Substitutions in a minibinder against Steinernema L-dopachrome isomerase

The target was L-dopachrome isomerase from Steinernema.

Target sequence: MPLCIIDTNATKFSPDLPARLIVLLAERFNKPEKTVMIEINTKKTFFHRGGAPCAYVQCRALQNISREENAKTAELLNEIVAECLAIHRTRIFIEFVKVKCDDLAVGGNLLENPGAVFEG

Starting binder sequence: RRLSEADVARADRLARRRLGDPKRKLIRAVRLGRRTVVFLYPGNLVVTATLEGDTLTLTVRERR

Predicted structure:
């Protein structure tokens, strides 16, 4: 973890989208690339001021979630998603969620601290 | 303004000089937006370059 989930009515995305997201999240949350998870859900039904292209993005992490940090992450994440999904920047919504170690298990065990890496 | 290929090449040269090794081999470059690129070099070294106007700001860190 971190985790990025994209839900969109776009039907396809640029092939470099997962790699760009992985690098962005690894950098923004100071985690190894191997700990990043990306889920991309295309062809979803969206109604938001009509049916034009739209995306809802959940960005979940154990640390570096705050108003200041989120503003920096949102700027880059919005640009990547807009470009790779061909969606106007104003129709991309990003929700940031700070996840507690007490609320995340990997391999049946809670994480010890935000920097922990589960070798798997 | 947006990073051109020339801007990316210039940023790579500046990054290698900042690392003290002008001939350091670039593993890969990944664009994160119209003004930001990340360079990965041997030794777990990461350089983030951001363009503001004509100025490139570089941040170096070691990836764990």

All structures and binding changes described here were computed predictions, not experimental observations.

Design 1. Changing binder leucine 32 to tyrosine was predicted to render the binder far less potent than the parent (the best design so far, here the starting sequence). Leu32, on the first strand, lay against the target's helical residues Val23, Leu24 and Ile80. The variant could not be placed reliably on the target, suggesting that this hydrophobic patch did not accommodate a large ring with a polar hydroxyl.

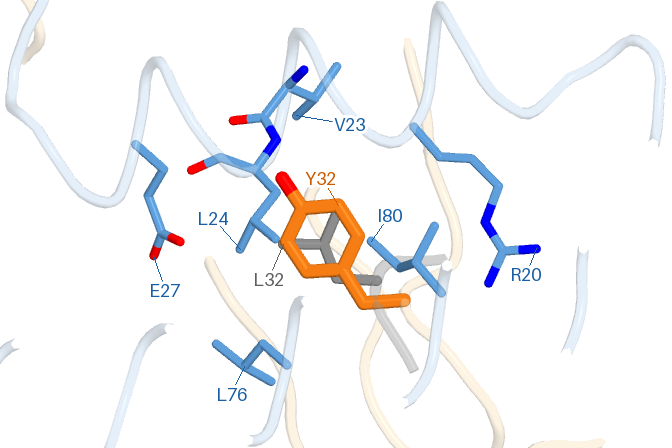
Binder leucine 32 to tyrosine near target Val23, Leu24 and Ile80, with the old side chain in gray, the new one in orange and target residues in blue. The close-ups each come from a single predicted structure, whose polar contacts are dashed; a bond that most other predictions lack is treated as absent in the text.

Design 2. Compared with the parent, the binder carrying arginine 28 to asparagine and arginine 63 to histidine showed a large loss of predicted affinity. Both arginines had formed salt bridges with target Glu33, and Arg63 another with target Glu27. No dependable binding mode emerged. Removing positive charge opposite these glutamates was a plausible cause, although the two effects could not be separated.

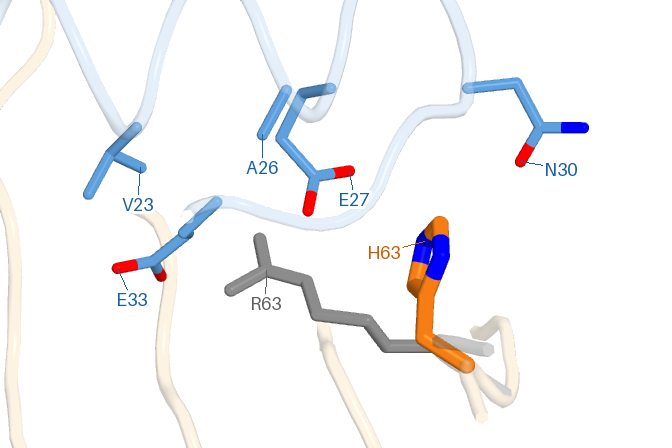
Binder arginine 63 to histidine, with the variant laid onto the parent's pose, near target Glu27, Asn30 and Glu33.

Design 3. Once binder leucine 32 was changed to phenylalanine, computed affinity was much lower than the parent's. The leucine's fit against target Val23, Leu24 and Ile80 again gave way to an uncertain complex. Because phenylalanine lacks the hydroxyl of tyrosine, the bulk or flat shape of the ring became the likelier explanation for both results.

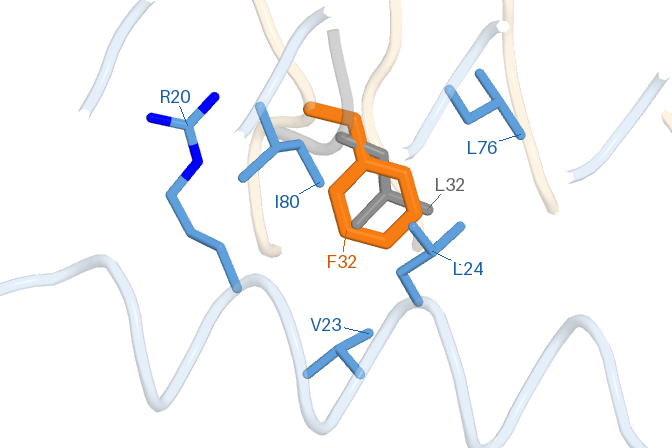
Binder leucine 32 to phenylalanine near target Val23, Leu24, Leu76 and Ile80.

Design 4. The modelled grip of the arginine 2 to histidine variant neither tightened nor loosened appreciably, and the parent was kept. Binder Arg2, in a loop, had formed a salt bridge with target Glu83, whereas histidine made no lasting contact. Binder Arg31 paired with Glu83 instead, which may have compensated, although it also approached the like charge of target Arg20.

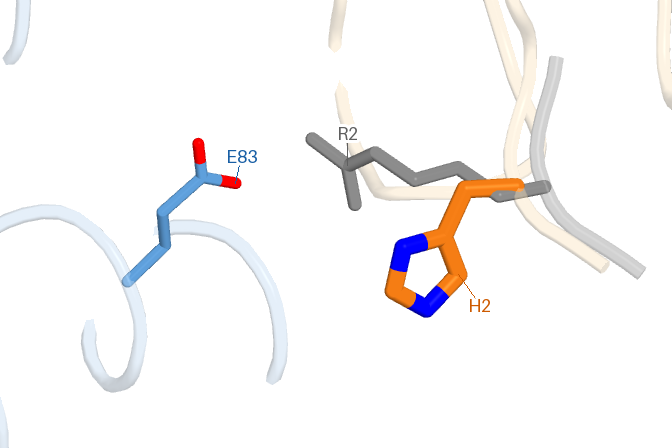
Binder arginine 2 to histidine near target Glu83.

Design 5. Changing leucine 40 to lysine was predicted to leave the binder about as potent as the parent, which was retained. Leu40, on the second strand, only grazed target Glu33, and lysine found no steady partner despite its complementary charge. Elsewhere, binder Thr48 gained a hydrogen bond and packing with target Glu27 while binder Arg63 lost its hold on Glu33, shifts that may have offset each other.

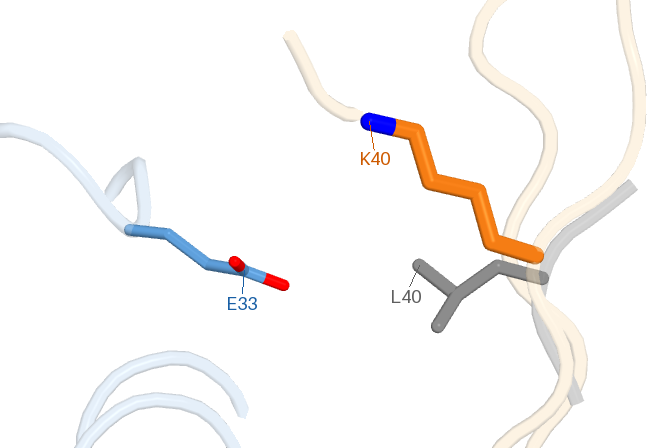
Binder leucine 40 to lysine near target Glu33.

Design 6. Relative to the parent, the binder carrying valine 30 to phenylalanine showed a steep drop in predicted affinity. Val30, on the first strand, had rested against Arg20 and Val23 of a target helix. No reliable arrangement was found with phenylalanine, probably because the strand lay too close to the helix to admit a ring.

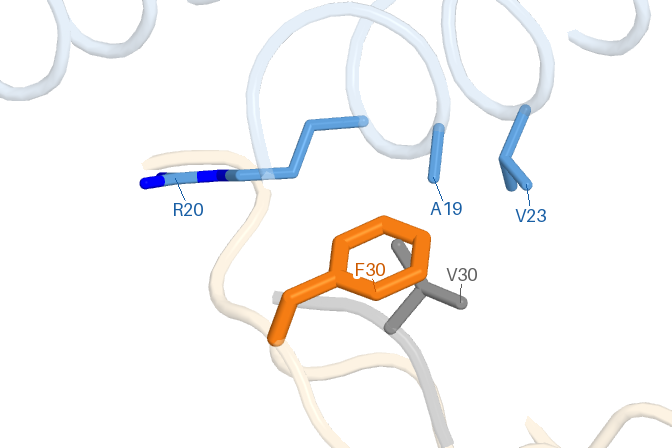
Binder valine 30 to phenylalanine near target Ala19, Arg20 and Val23.

Design 7. With arginine 28 to asparagine and arginine 61 to asparagine in the binder, expected affinity was far below the parent's. The arginines, on the first and fourth strands, had formed salt bridges with target Glu33 and Glu27, respectively. Short, neutral asparagines could not supply that charge pairing, which may explain why the variant's placement was uncertain. As in design 2, the contribution of Arg28 was not isolated.

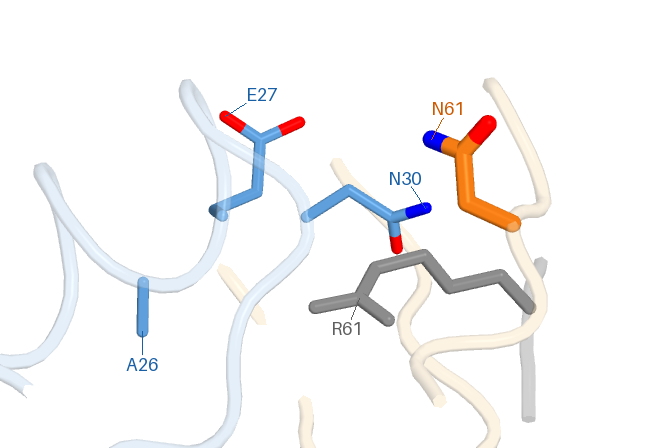
Binder arginine 61 to asparagine near target Ala26, Glu27 and Asn30.

Design 8. The predicted grip of the arginine 34 to lysine variant was essentially that of the parent, and the substitution was not kept. This binder loop position retained its backbone hydrogen bond to target Glu79 but lost the salt bridge to the same residue. The charge pair therefore appeared to contribute little.

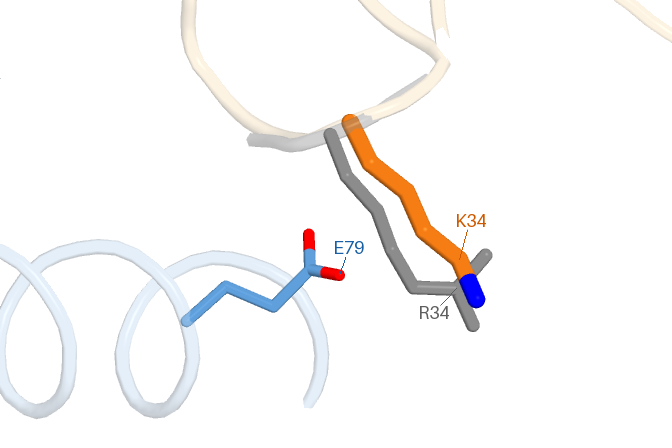
Binder arginine 34 to lysine near target Glu79.

Design 9. Together, arginine 31 to proline and leucine 32 to isoleucine were predicted to make the binder more potent, and this design became the parent. On the first strand, Pro31 preserved the backbone hydrogen bond to target Arg20, while Ile32 stayed against target Val23 and Leu24 but no longer reached Ile80. These contacts did not explain the gain. Proline may have stiffened the backbone or removed an unfavorable charge near Arg20, but neither substitution could be credited alone.

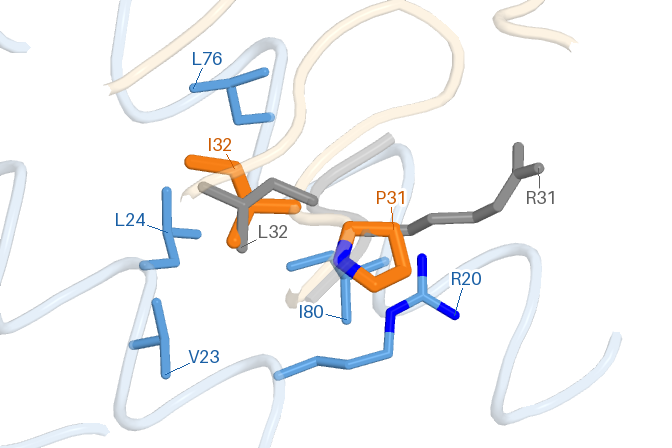
Binder arginine 31 to proline and leucine 32 to isoleucine near target Arg20, Val23, Leu24 and Ile80.

Design 10. In comparison to this parent, the binder carrying leucine 40 to phenylalanine showed a gain in computed affinity, and the substitution was carried forward. Where leucine had merely brushed target Glu33, the ring settled against target Val23. The added hydrophobic contact, which lysine had not provided, apparently outweighed the loss of the salt bridge between binder Arg63 and target Glu27.

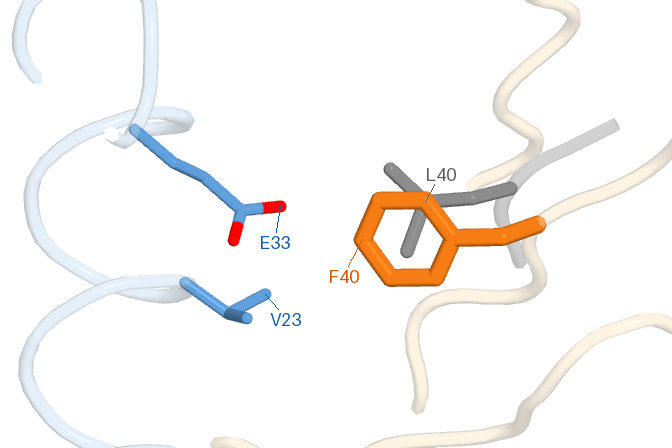
Binder leucine 40 to phenylalanine near target Val23 and Glu33.

Design 11. Once binder valine 46 was changed to asparagine, predicted affinity was higher, and the variant became the parent. Neither residue at this third-strand position made persistent contact with the target. However, binder Arg61 gained packing against target Glu27, and binder Arg64 came to lie against target Asn30 and hydrogen bond to its backbone. The benefit was thus probably indirect, perhaps arising from a repositioning of the binder's C-terminal segment.

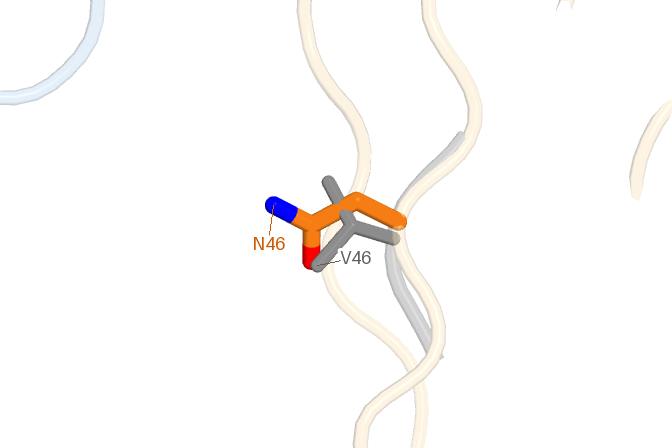
Binder valine 46 to asparagine, with no target residue close enough to be drawn.

Design 12. The modelled grip of the variant with arginine 61 to isoleucine and arginine 64 to glutamate loosened sharply relative to the parent. Binder Ile61 still touched target Glu27 but could not form the salt bridge. Binder Arg64 had hydrogen bonded to the backbones of target Asn30 and Gly115 and lain against Asn30 and Pro32, and glutamate kept none of these contacts. Losing two positive charges and adding a negative one near an acidic surface was a likely cause.

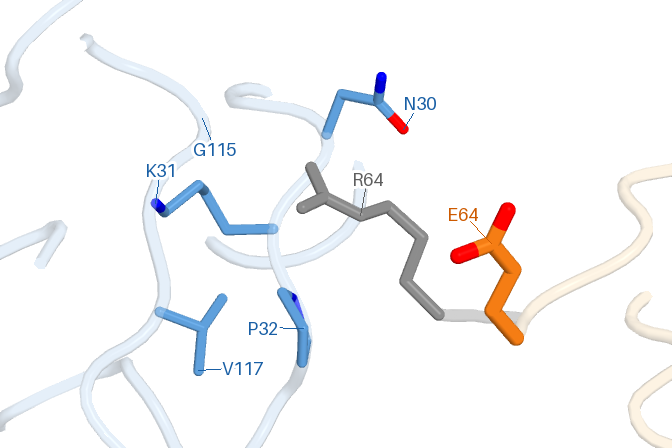
Binder arginine 64 to glutamate near target Asn30, Pro32 and Gly115.

Design 13. Changing isoleucine 32 to phenylalanine was predicted to render the binder much less potent than the parent. Ile32 had contacted target Val23 and Leu24, whereas the variant had no well-defined position on the target. This echoed designs 1 and 3 and suggested that the intervening substitutions had not made room for an aromatic ring.

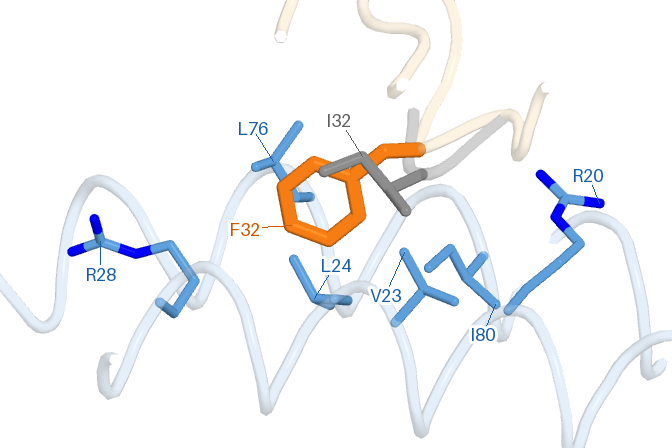
Binder isoleucine 32 to phenylalanine, with the variant laid onto the parent's pose, near target Val23, Leu24, Leu76 and Ile80.

Design 14. The binder carrying arginine 64 to threonine showed no clear change in predicted affinity from the parent, which was retained. Threonine gave up the terminal arginine's hydrogen bonds to target Asn30 and Gly115 and only skimmed target Lys31 and Pro32. Binder Arg61 gained a hydrogen bond to Asn30, possibly in compensation, while binder Pro31 lost packing with target Arg20. Arg64 thus seemed dispensable, which pointed to the loss of Arg61, the new negative charge, or both as the problem in design 12.

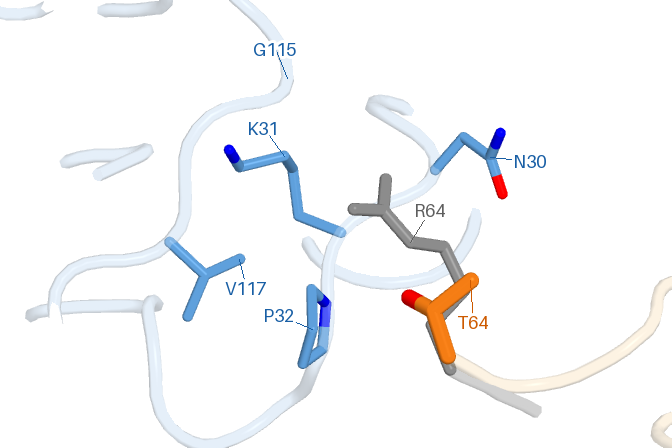
Binder arginine 64 to threonine near target Asn30, Lys31, Pro32 and Gly115.

Design 15. With binder arginine 34 changed to tyrosine, computed affinity was higher, and this design became the parent. Like the arginine, tyrosine lay against target Glu79 and made a backbone hydrogen bond to it. The salt bridge from binder Arg2 to target Glu83 was lost, as was the packing of binder Pro31 with target Arg20. The ring may have covered the helix surface better, but the contacts alone did not account for the improvement.

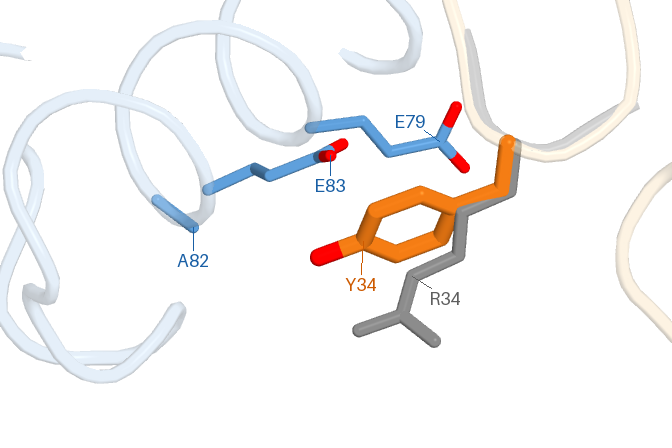
Binder arginine 34 to tyrosine near target Glu79, Ala82 and Glu83.

Design 16. The predicted grip of the valine 30 to leucine variant was far looser than the parent's. Binder Val30 had fitted against target Arg20 and Val23, and with leucine no trustworthy complex was obtained. Taken with design 6, this suggested that the site had little room for a larger side chain, or that it depended on the β-branched shape of valine, which suits a strand.

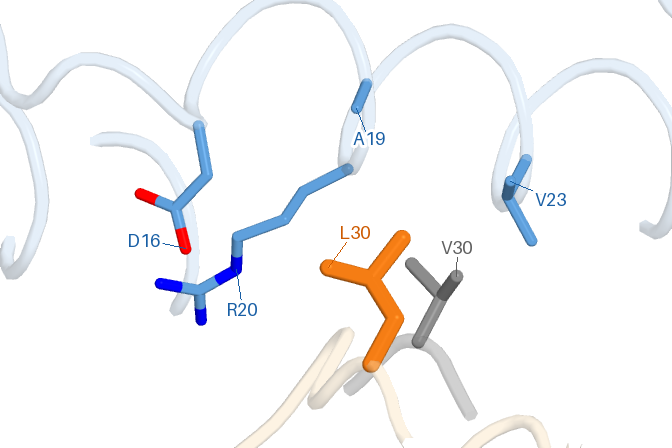
Binder valine 30 to leucine near target Asp16, Ala19, Arg20 and Val23.

Design 17. Changing phenylalanine 40 to alanine was predicted to make the binder less potent than the parent. The ring had spanned target Val23 and Glu33, and alanine reached neither. Binder Arg61 and Arg64 also lost their packing with target Glu27 and Asn30, respectively. The result supported the inference from design 10 that the ring filled useful space, and it may also have steadied neighboring contacts.

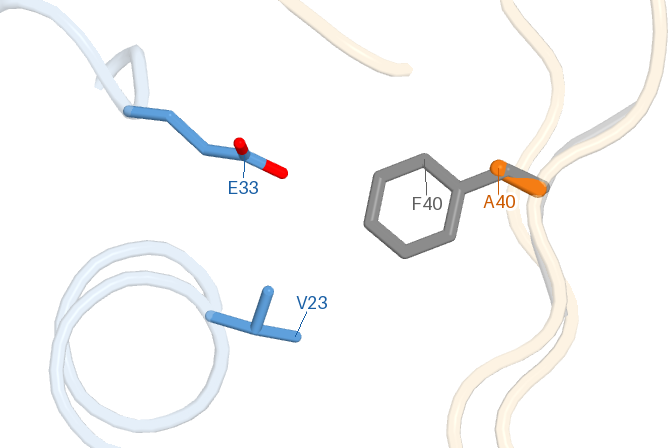
Binder phenylalanine 40 to alanine near target Val23 and Glu33.

The best design overall was design 15, which combined arginine 31 to proline, leucine 32 to isoleucine, arginine 34 to tyrosine, leucine 40 to phenylalanine and valine 46 to asparagine. It was predicted to bind far better than the starting design, and its interface was modelled with confidence.

Final binder sequence: RRLSEADVARADRLARRRLGDPKRKLIRAVPIGYRTVVFFYPGNLNVTATLEGDTLTLTVRERR

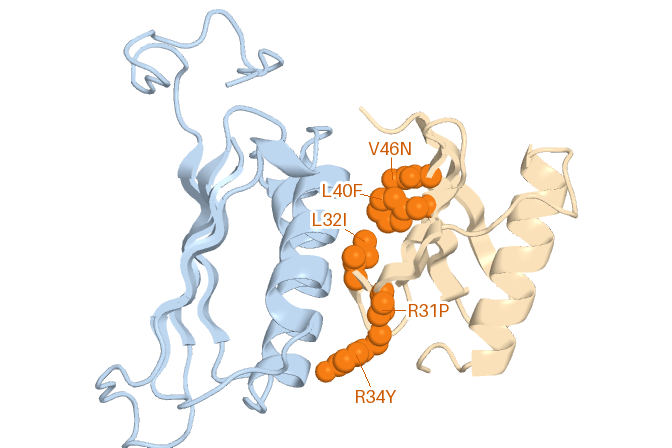
The whole final complex, with the target in pale blue, the binder in pale orange and the side chains that differ from the start as orange spheres.

The predictions favored a closely fitted hydrophobic cluster around target Val23, formed by binder Val30, Ile32, Val38 and Phe40. Position 30 was best served by the small valine, position 32 by a branched aliphatic side chain, and position 40 by an aromatic ring. Beside this cluster, binder positions 31 and 34 made backbone hydrogen bonds to target Arg20 and Glu79. Proline was favored at 31, though only tested together with Ile32, and tyrosine was preferred to a basic residue at 34. Asparagine at 46 helped without steadily touching the target.

The predictions also favored positive charge opposite the target's glutamates, with binder Arg28 facing Glu33 and binder Arg61 facing Glu27, although the evidence for both came from paired substitutions. Binder Arg35 formed a salt bridge with target Glu75 and binder Thr48 a hydrogen bond with Glu27, but these, like Val38, were never varied. The arginines at binder positions 2 and 64 could be exchanged for histidine and threonine, respectively, at little predicted cost. The changes to avoid, by these predictions, were a larger side chain at position 30, an aromatic ring at 32, truncation of the ring at 40, and the removal of pairs of arginines from the binder surface facing target Glu27 through Glu33.